# Side-chain changes in a minibinder for the exodeoxyribonuclease 7 small subunit

The target is the exodeoxyribonuclease 7 small subunit from Bacillota.

Target sequence: MSKQYTFQEAMDRLDEIVNQLNSSKLELEEAMKLFEEGLKLSKQCEEQLKSFETKMNTLLINEGENNGSL

Starting binder: MKEHLKKARAARKAGRDLRAKLVKLAKRAEKFKEKFVPQEDDGLRDALRDALNDIRDAFEDRADSMGDIISAMNDDIEGLEEIVAAEES

Computed backbone of the complex, before any changes:
């Protein structure tokens, strides 16, 4: 199974990234890799949030069909 | 040393980009929550509000921690800049 991060797992990984950057003296190359991983996770989270927004807007449209003409 | 400084600045930029993204995501979650939050709670809206509050808080927490990391990187970079300047003068 590929490792697919849920939203919660992505947040946990971001927290670990922050802890690693904060609590040990890292070489710049490792810090850069952690930042790049964090950016990838953030982009994934952004796309998940957008997908969630679209899904919820669709549900609101379906429930609020009577309200569509304002 | 100049090469090291250049790499440190690139890493700081990546960290700043990450922090900015986290701040934007927190704001996005907050704005979306406002679309679904009437005065009165119900079961579905309450669950949505809780999830969006958690998401906003998670992004804000990480953005704040990144701010601390960037501050420490600024200190390191200032030290490197002083060393490079001293070597050039």
């Amino acid at each position: 199974m590929s490792k697919q991060y849920t939203f919660q797992e992505a947040m946990d990984r971001l927290d670990e990234i922050v802890n690693q950057l904060n609590s040990s003296k890292l070489e710049l190359e490792e810090a850069m890799k952690l930042f790049e991983e964090g950016l990838k996770l953030s982009k994934q989270c952004e796309e998940q949030l957008k997908s969630f927004e679209t899904k919820m807007n669709t549900l609101l449209i379906n429930e609020g069909e009577n309200n569509g003409s304002l | 040393m100049k090469e090291h400084l250049k790499k440190a600045r690139a890493a700081r930029k990546a960290g700043r980009d990450l922090r900015a993204k986290l701040v934007k995501l927190a704001k996005r979650a907050e704005k979306f929550k406002e679309k679904f939050v009437p005065q009165e709670d119900d079961g579905l809206r309450d669950a949505l509000r809780d999830a969006l509050n958690d998401i906003r808080d998670a992004f804000e927490d990480r953005a704040d921690s990144m701010g601390d990391i960037i501050s420490a990187m600024n200190d390191d970079i200032e030290g490197l800049e002083e060393i490079v300047a001293a070597e050039e003068s």

All structures and binding effects described here come from computation, and none is measured.

1. Problem: With the starting binder as the baseline, is predicted binding preserved, improved, or reduced following L22Y and L25M? Solution: Reduced, so the baseline stands. On the binder's first helix, Leu22 only grazes target Leu14 and Ser42, whereas Tyr22 rests against Leu14 and Val18. Binder Met25 keeps target Glu46 but trades Ser42 for Cys45 and Leu49. Binder Phe59 shifts from target Phe7 and Cys45 toward Leu14, suggesting that the new side chains disturb neighboring packing.

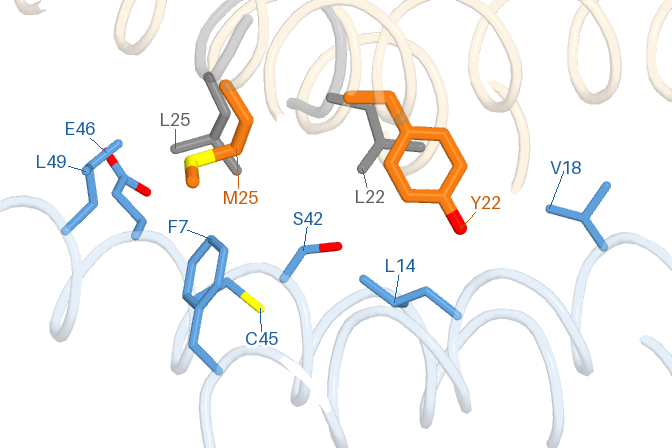
L22Y and L25M near target Leu14, Val18, Cys45 and Leu49, with old side chains gray, new ones orange and target residues blue. In every panel, a dashed line is a polar contact in that particular model; the text follows the consensus of the predictions, so the two can differ.

2. Problem: Do L25R and A29V disrupt the binder's modelled association with the target? Solution: Yes, severely, and no reliable bound arrangement emerges. In the baseline, binder Leu25 lies against target Ser42 and Glu46, while binder Ala29 brushes target Leu49. Arginine might seem a partner for Glu46, but burying its charge or crowding position 29 could cost more than such a pairing returns.

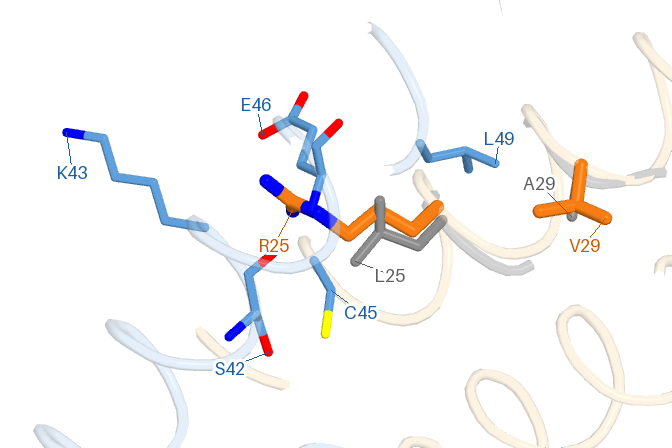
L25R and A29V overlaid on the baseline pose, beside target Ser42, Glu46 and Leu49.

3. Problem: Is the target expected to be bound less tightly after A11F and L22F? Solution: Yes, far less tightly, and the candidate cannot be placed with confidence. Binder Ala11 originally skims target Leu28, Met32 and Phe35, and binder Leu22 skims target Leu14 and Ser42. Light contact need not mean spare room, and either ring may be too large.

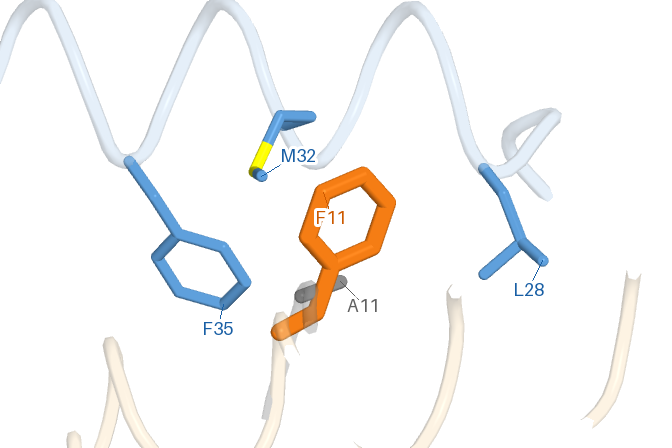
A11F superimposed on the baseline pose, with target Leu28, Met32 and Phe35.

4. Problem: True or false: relative to the baseline, F32L and S65N are predicted to favor binding. Solution: True, and both enter the baseline. Binder Phe32 lies against target Phe52, Glu53 and Met56; the smaller Leu32 meets Leu49 and Glu53. Nearby, binder Lys35 gains a salt bridge to target Glu53. On the second helix, Asn65 touches target Val18 just as serine does. Leucine may fit more comfortably, but neither change is tested alone.

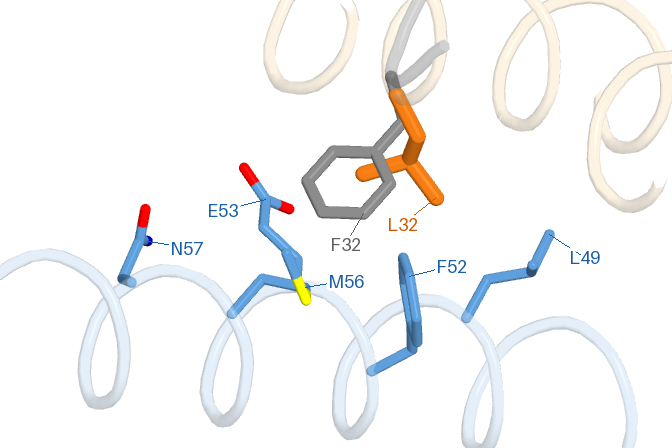
F32L among target Leu49, Phe52, Glu53 and Met56.

5. Problem: Assuming the candidate with L25P and F36Q were built, would it be expected to beat the baseline at binding? Solution: Probably not; it would fall far short. The binder sits differently, with position 25 leaving target Ser42, Cys45 and Glu46 for Val18, Leu21 and Phe35. Binder Phe36 covers target Glu53, Met56, Asn57 and Leu60, but Gln36 finds no lasting partner. Proline may distort the first helix while glutamine removes a hydrophobic anchor.

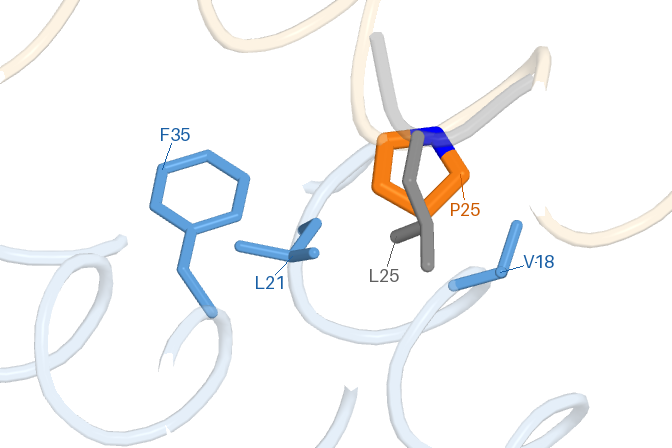
L25P with target Val18, Leu21 and Phe35, the baseline binder laid onto the candidate's pose.

6. Problem: Is computed binding preserved, improved, or reduced following H4Y and A14S? Solution: Reduced. Binder position 4 touches target Leu28 either way. Binder Ala14 nestles against target Met32 and Phe35, while Ser14 keeps only Phe35. A hydroxyl plausibly suits this oily patch poorly, though the tyrosine may share responsibility.

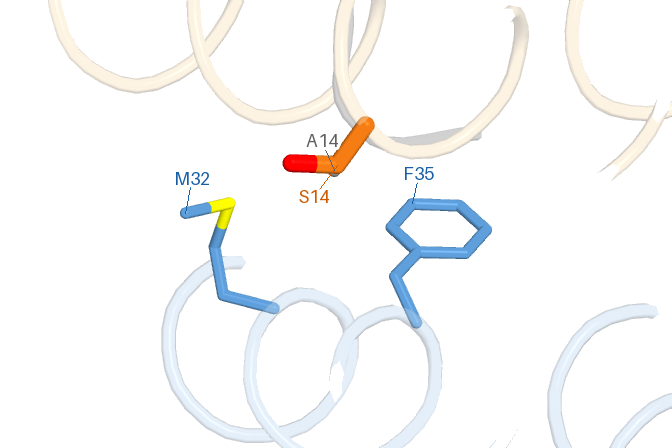
A14S beside target Met32 and Phe35.

7. Problem: Does L22A disrupt the binder's predicted association with the target? Solution: Yes, greatly, leaving no dependable model of the complex. Binder Leu22 makes only glancing contact with target Leu14 and Ser42, which hardly explains so large an effect. Its bulk may support the binder's own helix packing.

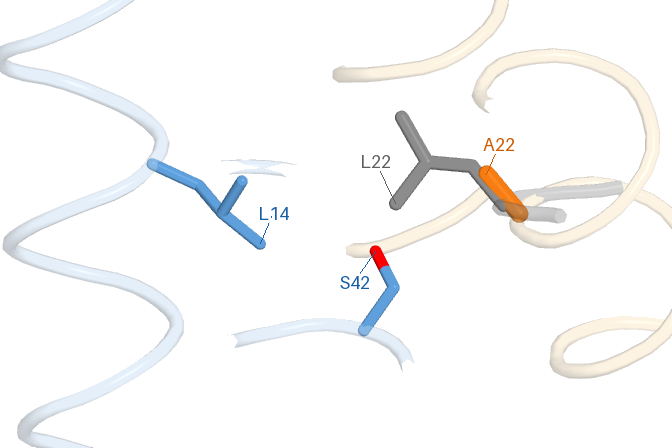
L22A overlaid on the baseline pose, near target Leu14 and Ser42.

8. Problem: Is the target predicted to be bound less tightly after F36E and A58I? Solution: Yes, less tightly. Binder Glu36 gives up the ring's hold on target Glu53, Met56, Asn57 and Leu60, and a negative charge seems ill suited to that partly oily, partly acidic surface. Binder position 58 still meets target Met11, but nearby binder Arg62 loses its packing and backbone hydrogen bond there.

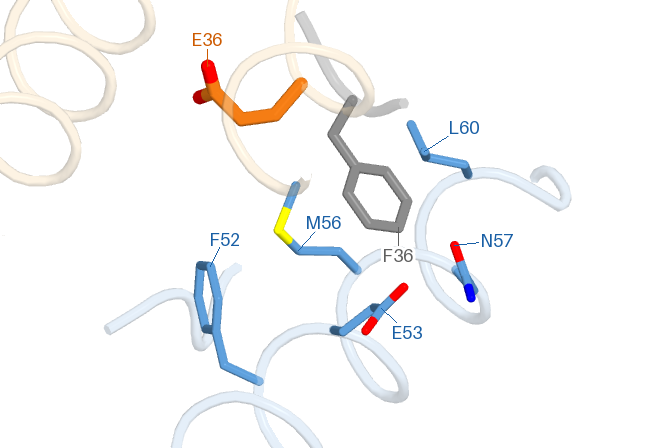
F36E with target Glu53, Met56, Asn57 and Leu60.

9. Problem: True or false: relative to the baseline, L48W and R62I would favor modelled binding. Solution: False; they would disfavor it. On the second helix, Leu48 touches target Phe52, whereas Trp48 has no stable contact. Binder Ile62 lies against target Leu14, Asp15 and Val18, forfeiting arginine's salt bridge to Asp15 and its contacts with Met11. The effects of the two changes cannot be separated.

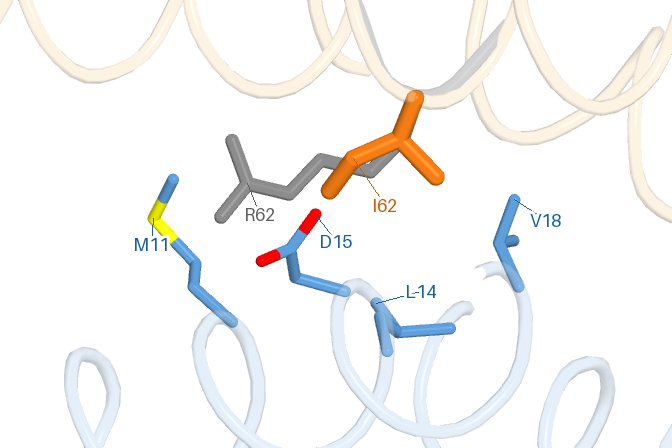
R62I among target Met11, Leu14, Asp15 and Val18.

10. Problem: If the candidate with D17F and M73E were built, should we expect it to outbind the baseline? Solution: Probably not; it would trail by a wide margin. Binder position 17 meets target Leu39 with either side chain. Binder Met73 rests on target Phe35, which Glu73 scarcely reaches. Replacing a hydrophobic partner of that ring with a charge is a likely cost, though it is not isolated here.

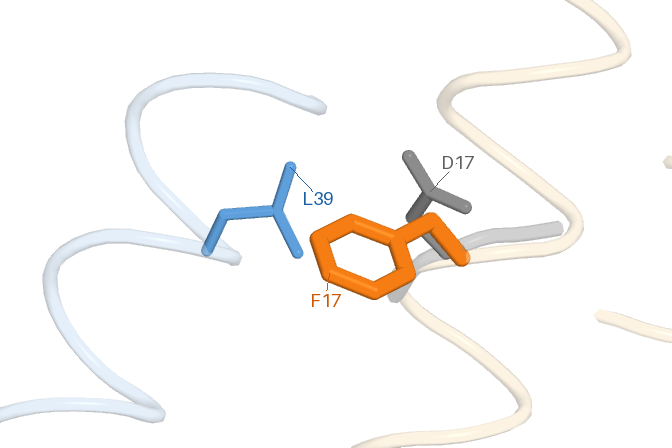
D17F next to target Leu39.

11. Problem: Is predicted binding preserved, improved, or reduced following D17M and L48I? Solution: Reduced. Binder Met17 retains target Leu39, and binder Ile48 adds target Met56 and Leu60 to the existing Phe52 contact. However, binder Arg28 loses its salt bridge to target Glu53, and binder Asp42 approaches the like-charged target Glu63. These electrostatic costs may outweigh the added packing.

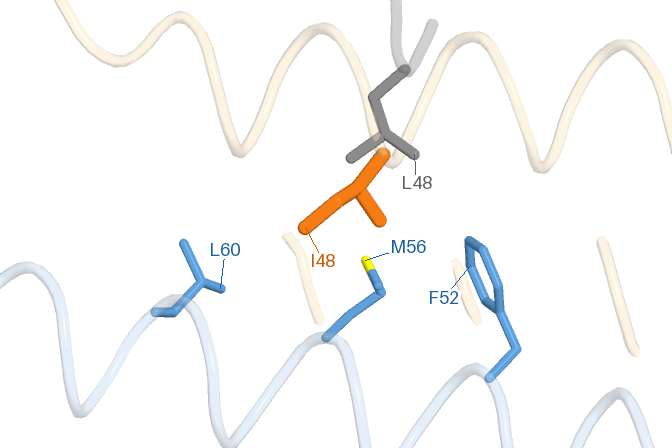
L48I with target Phe52, Met56 and Leu60.

12. Problem: Do K7M and R45K disrupt the computed association with the target? Solution: No, association is about the same, and the baseline is kept. Binder Lys7 forms a salt bridge with target Glu29, while Met7 leans on Leu28 instead, perhaps an even exchange. At binder position 45, lysine loses only a faint touch on target Leu60.

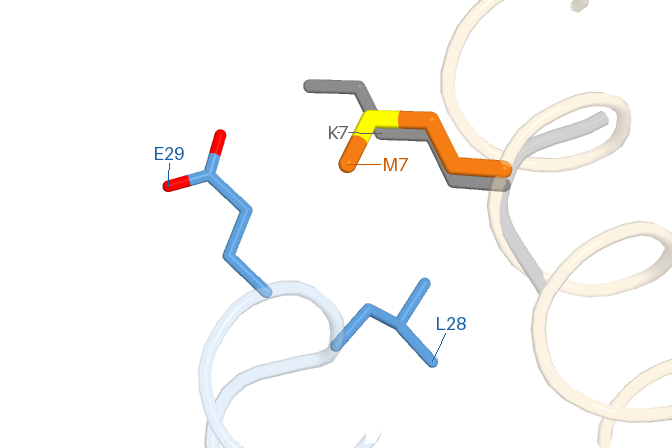
K7M beside target Leu28 and Glu29.

13. Problem: Is the target expected to be held less tightly after K35R? Solution: Yes, less tightly. Binder Lys35 pairs with the charge of target Glu53, whereas Arg35 hydrogen-bonds to Asn57. Binder Phe36 also loses touch with Glu53. Since the positive charge is conserved, the reach and shape of lysine appear to matter.

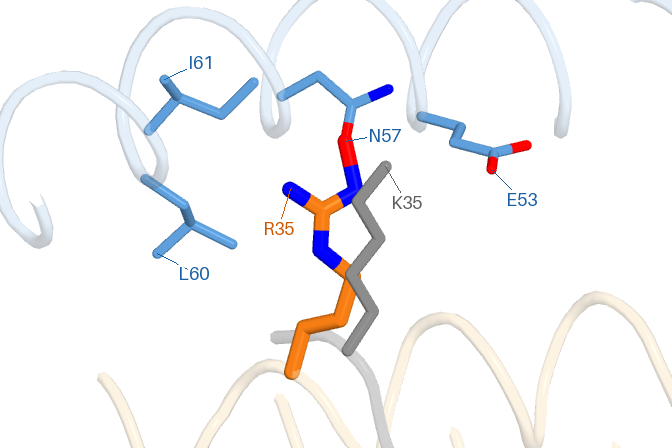
K35R near target Glu53 and Asn57.

14. Problem: True or false: L18T and L25Y are predicted to favor binding over the baseline. Solution: False; they strongly disfavor it, and the binder's placement becomes uncertain. In the baseline, binder Leu18 covers target Phe35, Gly38 and Leu39, and binder Leu25 fits against target Ser42, Cys45 and Glu46. Threonine offers less hydrophobic surface and suits helices less well, while tyrosine may overfill its site.

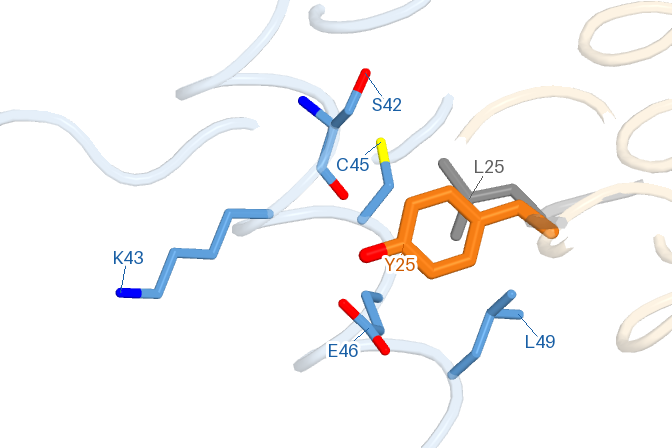
L25Y superimposed on the baseline pose, with target Ser42, Cys45 and Glu46.

15. Problem: Assuming the candidate with G15F and N65M were built, would it be expected to bind better than the baseline? Solution: Probably not; it would fall well behind, with no trustworthy complex predicted. Binder Gly15 lies just within reach of target Phe35, and binder Asn65 contacts target Val18. A phenyl ring in place of glycine could wedge the helices apart, although methionine's part is unknown.

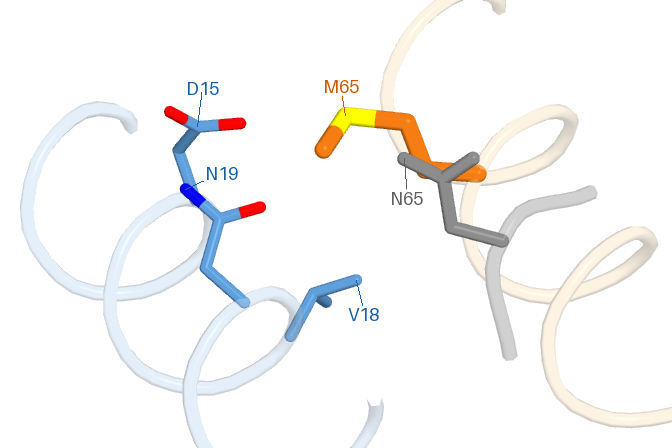
N65M near target Asp15, Val18 and Asn19.

16. Problem: Is modelled binding preserved, improved, or reduced following K21R and L25K? Solution: Sharply reduced, with no convincing bound structure. The baseline has binder Lys21 salt-bridged to target Glu46, and binder Leu25 against target Ser42, Cys45 and Glu46. As with L25R, a charge may be unwelcome where leucine packs, but both cases include a second change.

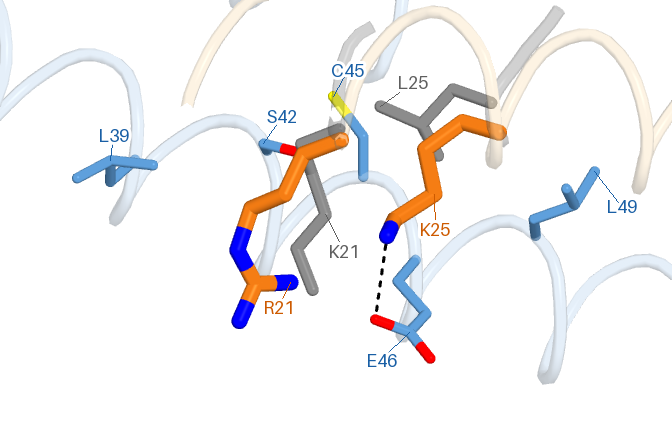
K21R and L25K with target Ser42, Cys45 and Glu46.

17. Problem: Do A11M and M73L disrupt the predicted association? Solution: Yes, drastically, and the new contacts cannot be assigned reliably. In the baseline, binder Ala11 borders target Leu28, Met32 and Phe35, and binder Met73 also meets Phe35. Both changes remain hydrophobic, so shape is the likelier issue. Together with A11F, this suggests limited room at position 11.

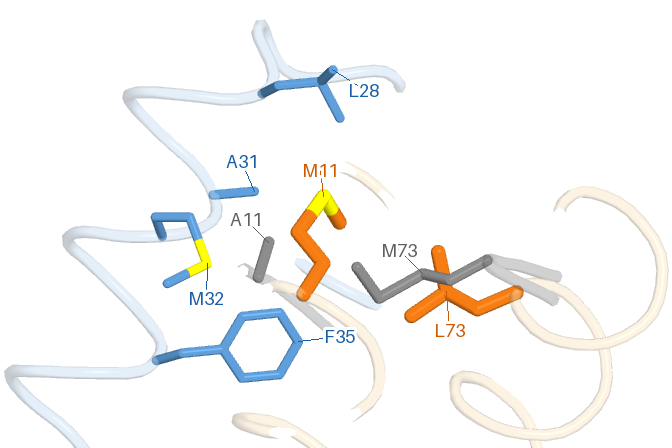
A11M and M73L around target Leu28, Met32 and Phe35.

18. Problem: Is the target predicted to be bound less tightly after G15A and E40V? Solution: No, more tightly, and both join the baseline. Binder Ala15 settles against target Phe35, which glycine only grazes. In the binder's loop, Val40 brushes target Met56, where Glu40 has no steady partner, and binder Gln39 gains target Leu60. A methyl group may fill a small gap and steady the helix, but the loop change could also contribute.

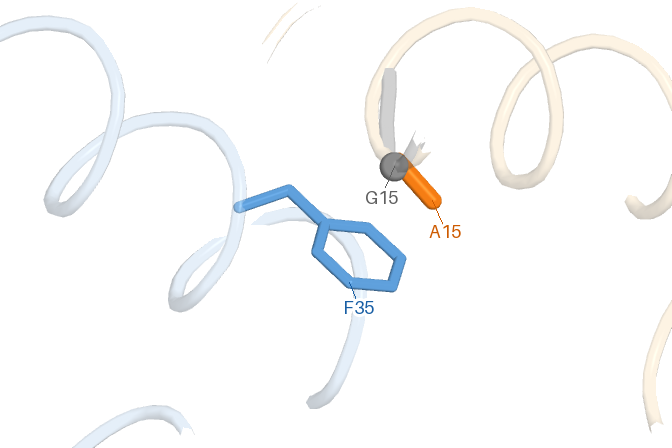
G15A beside target Phe35.

19. Problem: True or false: relative to the baseline, R62M would favor computed binding. Solution: True, and the change is kept. In this baseline, binder Arg62 contacts target Asp15 and Val18, with a salt bridge to Asp15. Met62 gives up the bridge but spreads across target Met11, Leu14, Asp15 and Val18. Binder Leu22 and Ile55 also gain packing on target Leu14 and Met11, respectively. A flexible hydrophobic chain seems to suit this patch; the earlier Ile62 candidate may suffer from its branching or from the accompanying L48W.

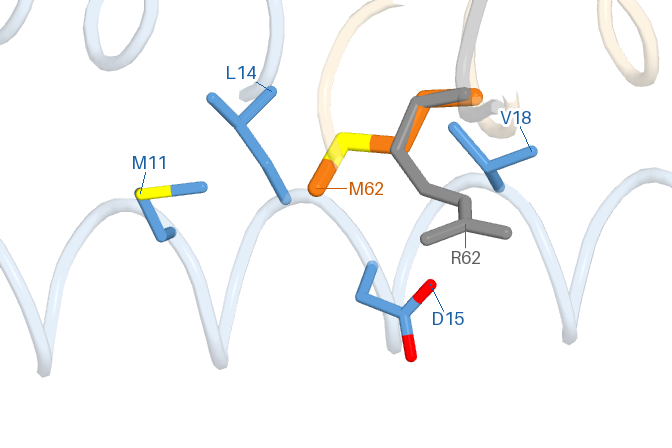
R62M among target Met11, Leu14, Asp15 and Val18.

The best design overall is candidate 19, which carries G15A, F32L, E40V, R62M and S65N. Its interface is modelled with confidence, and it is predicted to bind far better than the starting binder.

Final sequence: MKEHLKKARAARKAARDLRAKLVKLAKRAEKLKEKFVPQVDDGLRDALRDALNDIRDAFEDMADNMGDIISAMNDDIEGLEEIVAAEES

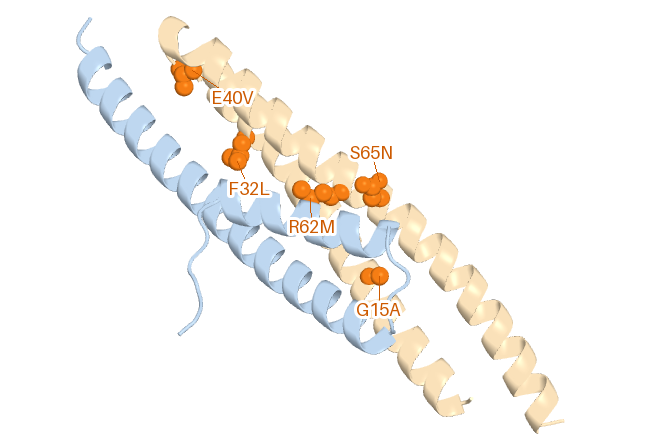
The whole final complex, with the target pale blue, the binder pale orange and side chains that differ from the start as orange spheres.

The predictions favor a closely fitted hydrophobic face spanning both binder helices. Around target Phe35, they favor small alanines at binder positions 11, 14 and 15, with Met66 and Met73 reaching in from the second helix. Binder Leu18, Leu22 and Leu25 carry the middle, and every candidate that replaces one ranks lower, though only Leu22 is changed alone. Farther along, binder Leu32 and Phe36 cover the target from Leu49 to Leu60. Binder Ile55, Phe59 and the flexible Met62 cover the patch formed by target Phe7, Met11, Leu14 and Val18.

Along the acidic edge, the favored design keeps positive side chains: binder Lys21 for target Glu46, and binder Arg28 and Lys35 for target Glu53, with lysine preferred to arginine at 35. The salt bridge from binder Lys7 appears replaceable. The predictions argue against shrinking binder Leu22 to alanine. Less certainly, since the evidence comes from paired changes, they also discourage bulky residues at binder positions 11 and 15, aromatic rings at 22 and 25, charge or proline at 25, and polar replacements at 14, 18, 36 and 73.